# Mutating a minibinder against a DUF4476 domain-containing protein

Target, a DUF4476 domain-containing protein: MKKTILTFLIIILNLNLSFSQTKSEIDSLLNGISETENSKEITKSEQAKKIIAFGENSLTTLAEFFTDSTETKVKSECQERNLTKGEIAIIMADQIEFMPYGTLTGIQNCLLTFCKNNPNLVEYYFWAIKRDGVQNFQKKYIDWLKSDEHKKYTPLFVRKTEKEIEKQEKKKARKEKREKRRAEKNK

Starting binder: DERERFKLYLKAFRKALKKVRKYHAAGDTDSPAAIKTFDMMMYYHHEASKISADLPDLEEELWKVASS

Computed backbone of the complex, before any changes:
């Protein structure tokens, strides 16, 4: 009984520490990312890698920063302006888990060539997010995270692609094994 | 390896892009199927671009497909 109570207290304490540190650490990491010179490079920083490693469990907390309009030093050549801290948070959330831009913005044109050599295509949608209000986008994103559509769609979508990749890797491995055996015979 | 994963995502992107273009040519941008297909196309592009971000030859390949 005392061990059960201690185990329960340890679990509660760990959950509280993890949540508090995650929000505070995300804020600090976003500030660090905000010192990056070019938006094309923000995903390469050590601070960005740390946020990405937090994974899907951090998305709701990260989304709290979407409405932060603080201008940063991060220049976007494609936007011809500096990004806000909120926009950096949106880019980081998209890196953790792909954002369904069609569902969240209603924009479906294929300006995939919006910004050459910028891996953060989400910047294309910043005009729509700004037009409709970043608070509205934040709400839509958080609602989507909680939705059955997020729970069903994203896992199935990713799982199908990963199974195809695994199948191709297995085919390649078998082909390489056959070629190695043939080469040994010919020696 | 990363280059083989890129090839698979690029293939999936090309296929989804073709479907999205068919929806748009038919004037359908608002149906659940059209929206879902668009988001699927964007997912494949997103995953391919993560790989190509540091590989200039792959960046050019993705750009050519996207701009085709």
């Amino acid at each position: 009984m005392k061990k059960t109570i201690l185990t329960f207290l340890i679990i509660i304490l760990n959950l509280n520490l993890s949540f508090s540190q995650t929000k505070s650490e995300i804020d600090s990491l976003l500030n660090g990312i905000s010192e990056t010179e070019n938006s094309k490079e923000i995903t390469k920083s050590e601070q960005a890698k740390k946020i990405i490693a937090f994974g899907e469990n951090s998305l709701t907390t990260l989304a709290e920063f979407f409405t932060d309009s603080t201008e940063t030093k991060v220049k976007s050549e494609c936007q011809e302006r500096n990004l806000t801290k909120g926009e950096i948070a949106i880019i980081m959330a998209d890196q953790i888990e792909f954002m369904p831009y069609g569902t969240l913005t209603g924009i479906q044109n294929c300006l995939l060539t919006f910004c050459k050599n910028n891996p953060n295509l989400v910047e294309y949608y910043f005009w729509a997010i700004k037009r409709d209000g970043v608070q509205n986008f934040q709400k839509k994103y958080i609602d989507w995270l909680k939705s059955d559509e997020h729970k069903k769609y994203t896992p199935l979508f990713v799982r199908k692609t990963e199974k195809e990749i695994e199948k191709q890797e297995k085919k390649k491995a078998r082909k390489e094994k056959r070629e190695k055996r043939r080469a040994e015979k010919n020696k | 390896d990363e280059r083989e994963r890129f090839k698979l995502y690029l293939k999936a992107f090309r296929k989804a892009l073709k479907k999205v273009r068919k929806y748009h040519a038919a004037g359908d941008t608002d149906s659940p199927a059209a929206i879902k297909t668009f988001d699927m196309m964007m997912y494949y592009h997103h995953e391919a671009s993560k790989i190509s971000a540091d590989l200039p030859d792959l960046e050019e390949e993705l750009w050519k497909v996207a701009s085709s």

All structures and outcomes here are computed predictions, and none has been measured.

1. The starting binder receives M41->H, M42->H and Y44->N in helix 2 and S67->H in helix 3. Both methionines touch target L112, M42 also meets F98, Y101 and L121, and Y44 and S67 only graze the target. The variant is far inferior by the score. H42, N44 and H67 hydrogen-bond to target Y125, T161 and the L112 backbone, respectively, but these bonds probably cannot replace methionine packing on a nonpolar surface.

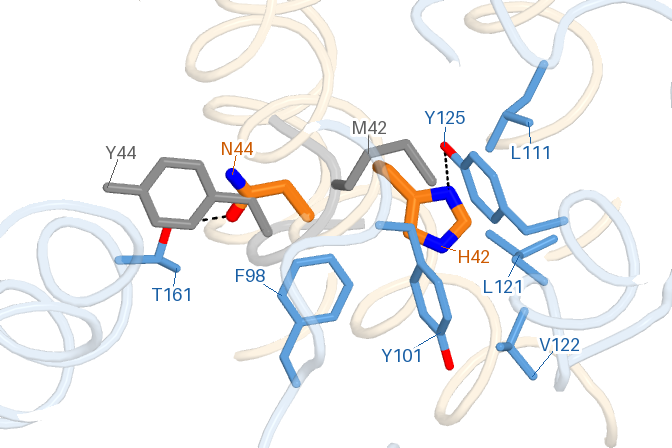
M42->H and Y44->N near target F98, L121, Y125 and T161, with old side chains gray, new ones orange and target residues blue. Dashes in these pictures mark polar contacts in a single prediction; the discussion ignores those that don't recur across predictions.

2. Helix 2 takes A34->V, F38->V and D39->P. A34 brushes target Q108, F38 lies against G102, Q108, C110 and Y125, and D39 hydrogen-bonds to the Y101–T103 backbone and the T103 side chain. Predicted affinity is about unchanged, and the starting binder remains the working design. V38 and P39 keep only marginal contacts and V34 has no steady one, so the contacts do not explain this tolerance.

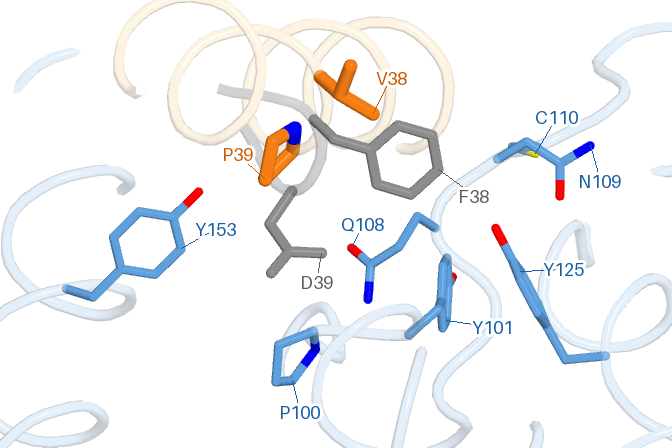
D39->P and F38->V beside target P100, Y101, Q108 and Y125.

3. This variant combines D1->N at the N-terminus, D39->V, M41->V and, in helix 3, A66->F. D1 grazes target E169, D39 bonds to Y101–T103, and M41 and A66 touch L112. The set is expected to reduce affinity. The binder shifts, placing V39 on target F98 and F66 on P119 and L121. Lost hydrogen bonds and looser packing around target L112 may both contribute.

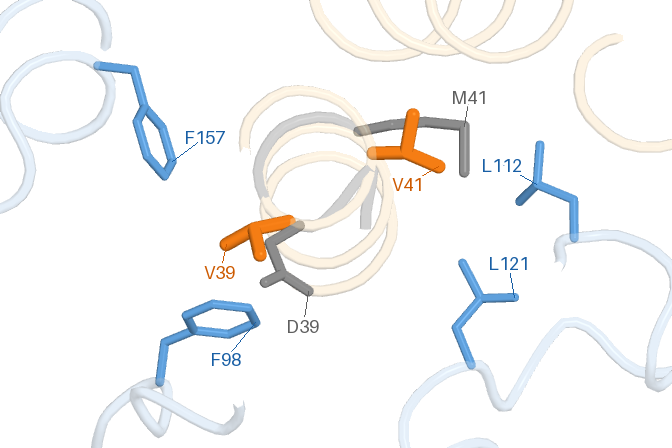
D39->V and M41->V near target F98, L112 and L121, with the old binder overlaid on the new pose.

4. I35->A and Y43->A shorten two helix 2 side chains, the first resting on target G102 and the second on F98, F157 and V158. The result is a predicted loss. A35 scarcely reaches the target and A43 retains only F98, which suggests that too little nonpolar surface is buried.

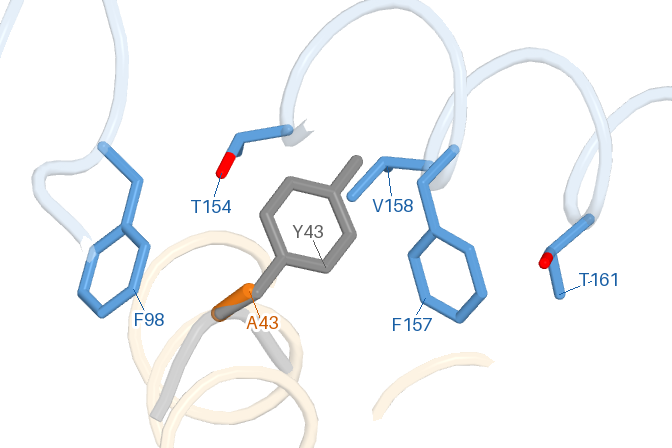
Y43->A with target F98, F157 and V158.

5. The mutations are E4->Y in helix 1, D39->N and H46->I in helix 2, and E60->Q in helix 3. The glutamates make little or no contact, while D39 bonds to target Y101–T103 and H46 bonds to D94 and touches F98. By the score, this variant is inferior. Y4 reaches target E169 and K172, I46 exchanges the D94 bonds for nonpolar packing, and N39 keeps only part of the aspartate's network. A neutral amide may suit consecutive backbone NH groups less well than a carboxylate, although that effect is not isolated.

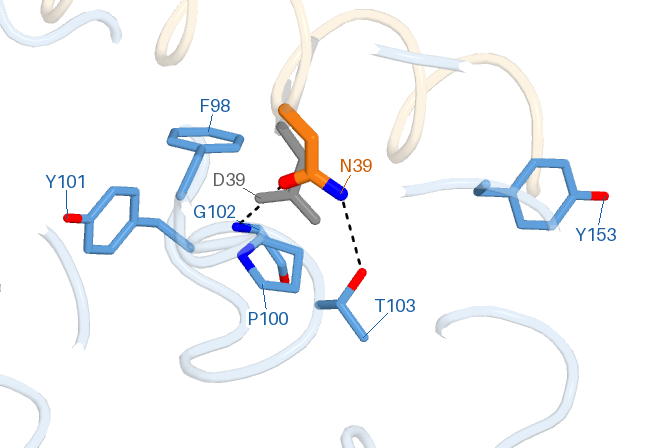
D39->N beside target P100, Y101, G102 and T103.

6. M40->V and Y43->F alter neighbouring turns of helix 2. Both original residues touch target F157, and Y43 also meets F98 and V158. The pair is expected to enhance affinity and enters the working design. V40 stays on target F157, and F43 sits against F98 and F157. Removing a hydroxyl may suit this aromatic patch, but the valine's share cannot be separated.

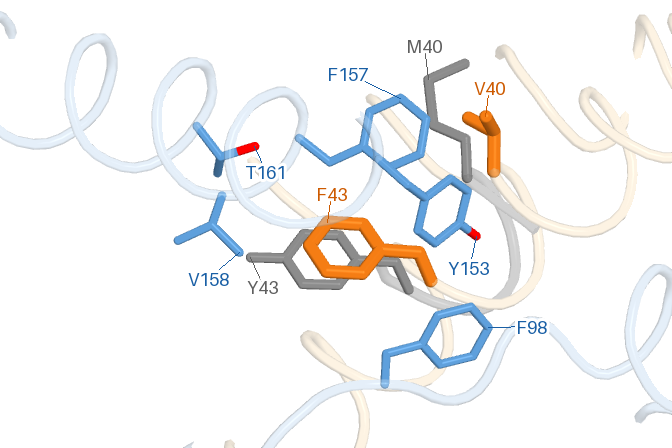
Y43->F and M40->V with target F98, Y153, F157 and V158.

7. Next come M42->I and S49->W in helix 2. M42 now contacts target F98, C110, L112 and L121, while S49 skims P119. A large predicted loss follows. I42 touches target F98, Y101 and L111, W49 covers N118 and P119, and binder F38 loses target C110. A branched side chain may fit poorly where flexible methionine lay, and the tryptophan's bulk could add to the cost.

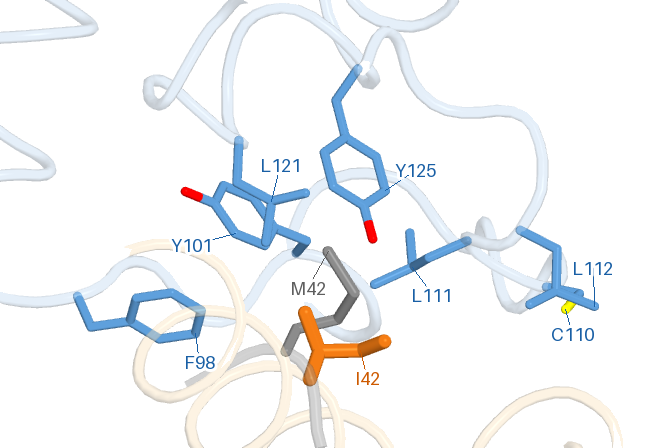
M42->I among target F98, Y101, C110, L112 and L121.

8. Helix 2 receives F43->E, H46->Q and S49->A, at positions facing target F98 and F157, D94 and F98, and P119, respectively. The variant is level by the score and is not kept. E43 still touches target F98, hydrogen-bonds to Y153 and the L156 backbone, and forms a salt bridge with R159. Q46 keeps a bond to target D94, and A49 rests on P119. The new polar partners plausibly offset the lost aromatic packing.

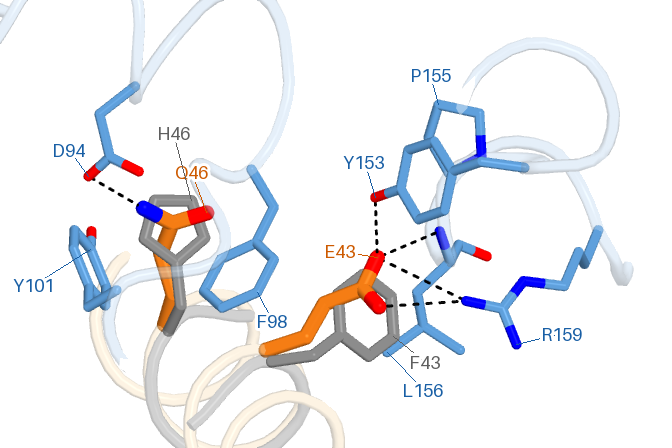
F43->E and H46->Q with target D94, F98, Y153, L156 and R159.

9. M42->W and A66->L enlarge two residues that touch target L112, with M42 also reaching F98, C110 and L121. This is expected to reduce affinity sharply. W42 meets target F98, Y101 and L121, and L66 lies on F114, so neither retains L112. The rigid indole is probably a poor match for the space methionine fills, though L66 may share the blame.

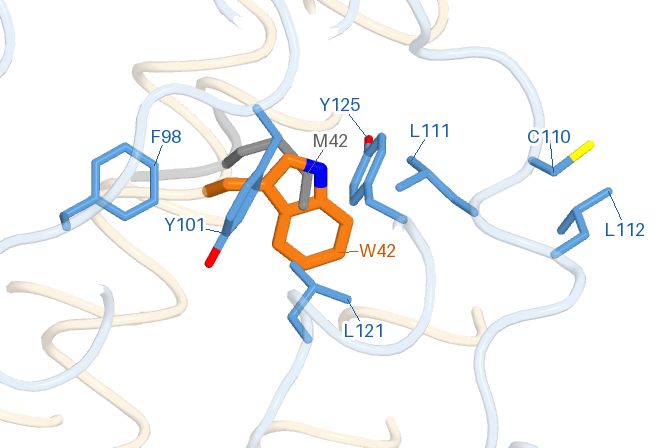
M42->W among target F98, Y101, L112 and L121.

10. A34->S, H45->L and A53->Y span helix 2. A34 lightly contacts target Q108, H45 grazes L112 and L121, and A53 sits on P119. The variant is superior by the score and becomes the working design. L45 packs against both target leucines, Y53 reaches K44 as well as P119, and S34 stays peripheral. Fuller packing at binder positions 45 and 53 is the likeliest explanation.

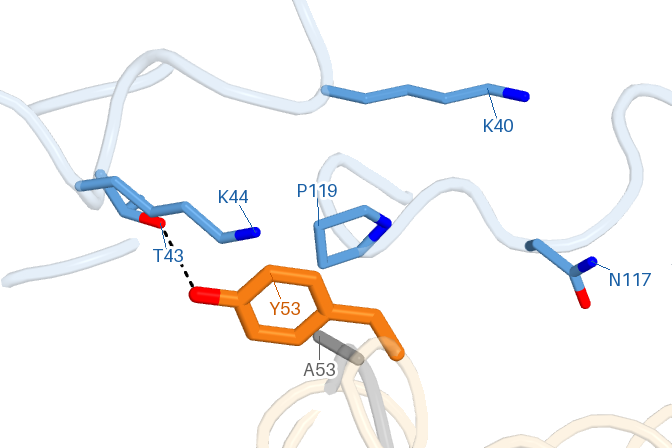
A53->Y near target K44, N117 and P119.

11. R5->T in helix 1 accompanies D39->E and L45->Y. R5 pairs with target E162 and touches I165, D39 bonds to Y101–T103, and L45 lies on L112 and L121. The predicted loss is large. In a shifted pose, T5 has no lasting contact and E39 makes none of the aspartate's bonds, although Y45 keeps both leucines and bonds to the target L112 backbone. Losing the salt bridge and the hydrogen-bond network together may be what displaces the binder.

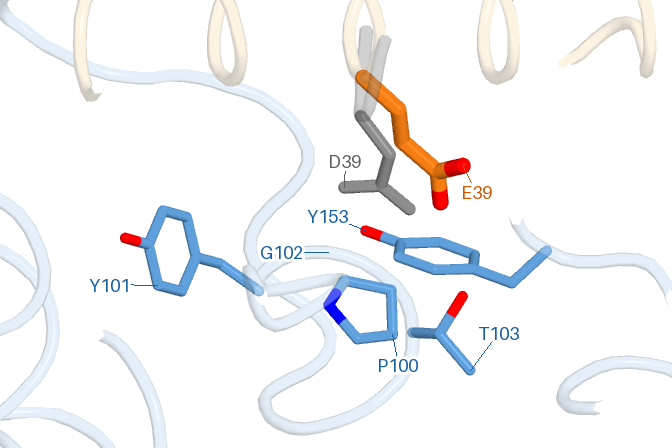
D39->E beside target P100, G102, T103 and Y153.

12. H24->L in helix 1 is paired with M42->V. H24 hydrogen-bonds to target Q108, and M42 now touches F98, Y101 and C110. By the score, the variant is markedly inferior. L24 disengages, and both V42 and binder F38 lose target C110. Valine is probably too short for this site, and the missing Q108 bond may also matter.

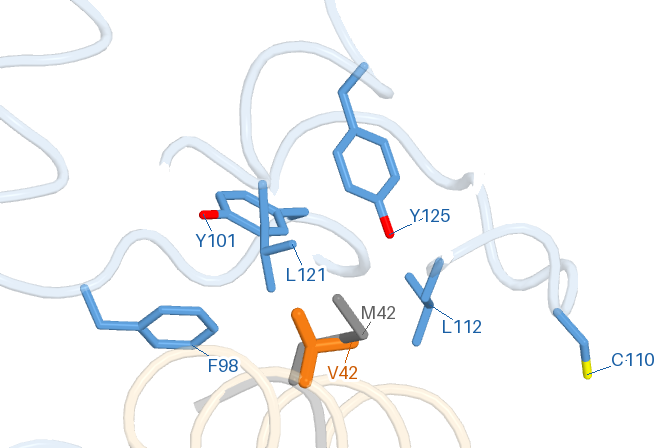
M42->V with target F98, Y101 and C110.

13. L8->I and F13->N in helix 1 join D39->M and L45->K. L8 contacts target E164 and I165, F13 and L45 touch L112, L45 also meets L121, and D39 bonds to Y101–T103. Little change in affinity is expected, so the working design stands. I8 moves to target Q168, N13 loses contact, and M39 rests on P100 and Y153. K45 packs along both target leucines and bonds to the L112 backbone. These contacts, with new ones from binder Y53, may compensate for the aspartate's bonds.

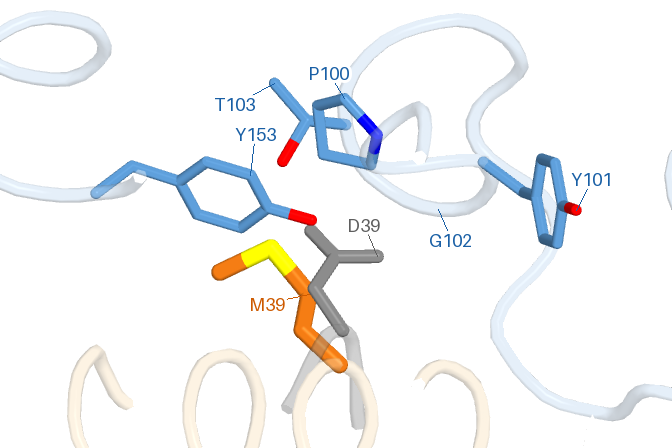
D39->M beside target P100, G102, T103 and Y153.

14. L8->I is combined with K36->R, V40->M and H46->S in helix 2. L8 touches target E164 and I165, K36 brushes Y153, V40 meets F157, and H46 engages D94 and F98. The outcome is a predicted gain, and all four mutations are carried forward. R36 forms a salt bridge with target E149 and lies against Y153, while I8 adds Q168. The restored M40 stays on target F157, and S46 keeps F98 without bonding to D94. Arginine's reach is a plausible contributor, and the D94 bonds appear dispensable in this combination.

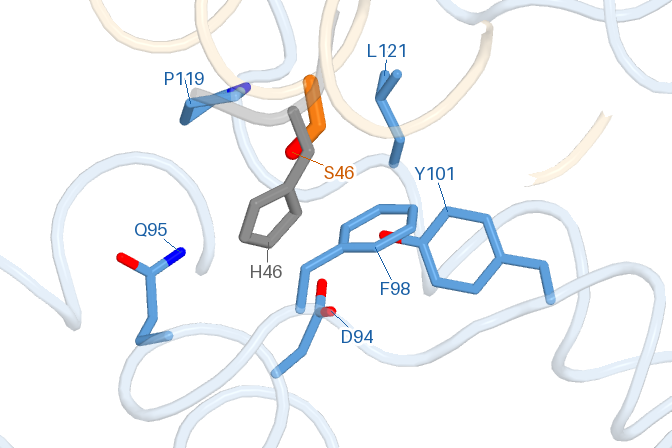
H46->S near target D94, Q95 and F98.

15. D39->V and L45->D replace the aspartate bonded to target Y101–T103 and the leucine resting on target L121. Together they are expected to reduce affinity greatly. V39 touches target F98, P100 and Y153 without hydrogen bonds, D45 remains against L121, and binder H24 and T29 lose their bonds to target Q108. A short carboxylate probably pays a desolvation cost beside leucine, whereas lysine can pack with its long stem. The lost bonds may compound this.

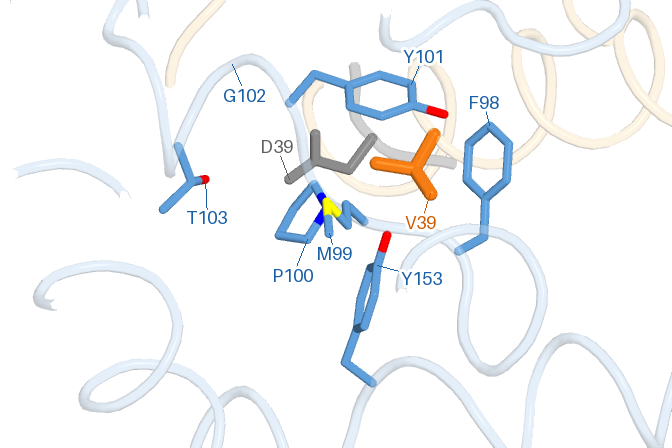
D39->V with target F98, P100, T103 and Y153.

16. The mutations are R36->P, F43->Y and S46->H. R36 engages target E149 and Y153, F43 contacts F98, F157 and V158, and S46 touches F98. The variant is inferior by the score. P36 makes no steady contact, Y43 keeps the same partners, and H46 regains the bonds to target D94. Proline removes a salt bridge and may strain helix 2, but the two reversions could also contribute.

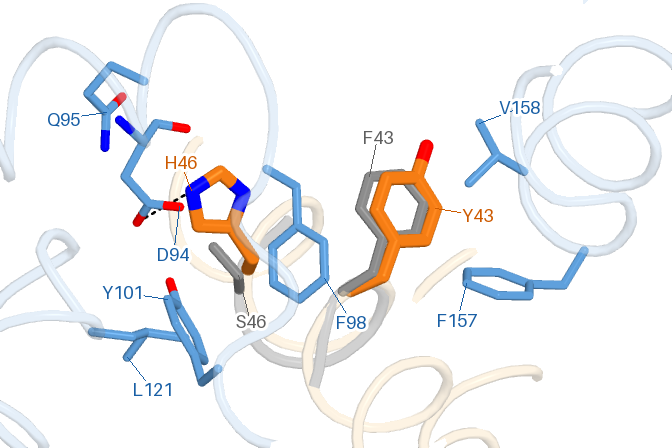
F43->Y and S46->H with target D94, F98, F157 and V158.

The best design is variant 14, which is far superior to the starting binder by the score and has a confidently predicted interface. It carries L8->I, A34->S, K36->R, Y43->F, H45->L, H46->S and A53->Y, with position 40 back at methionine.

Final binder: DERERFKIYLKAFRKALKKVRKYHAAGDTDSPASIRTFDMMMFYLSEASKISYDLPDLEEELWKVASS

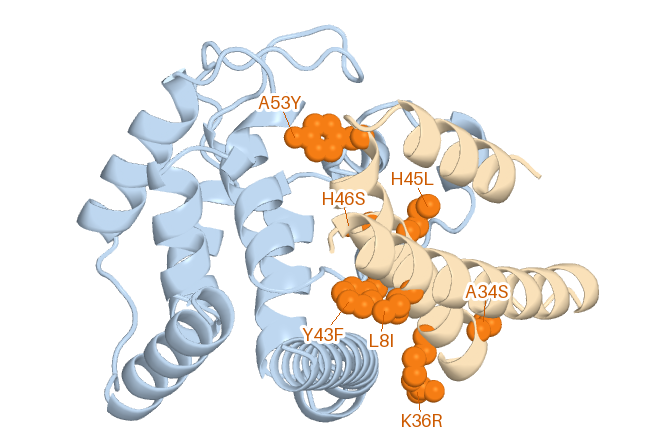
The whole final complex, with the target pale blue, the binder pale orange and side chains that differ from the start as orange spheres.

Against this target, the predictions favor an interface carried by a largely nonpolar face of helix 2. Binder M42 supplies a flexible, unbranched chain against target F98, Y101 and C110, F43 and M40 cover the patch around F157, and L45 meets L121. Toward the ends of the helix, they favor arginine at 36 for target E149 and Y153, and tyrosine at 53 for target K44 and N117–P119. A small serine suffices at binder position 46. Outside helix 2, binder I8 packs against the target helix around I165, while H24 and the T29 backbone bond to target Q108.

Aspartate is the preferred residue at binder position 39, where it bonds to target Y101–T103. No variant replacing it yields a predicted gain, although those with proline or methionine hold level. The predictions argue most consistently against replacing M42, since histidine, isoleucine, tryptophan and valine each accompany a large predicted loss. They also disfavor variants with alanine at 35 and 43, proline at 36, or aspartate or tyrosine at 45. Because every variant changes several residues, these preferences are inferred from combinations.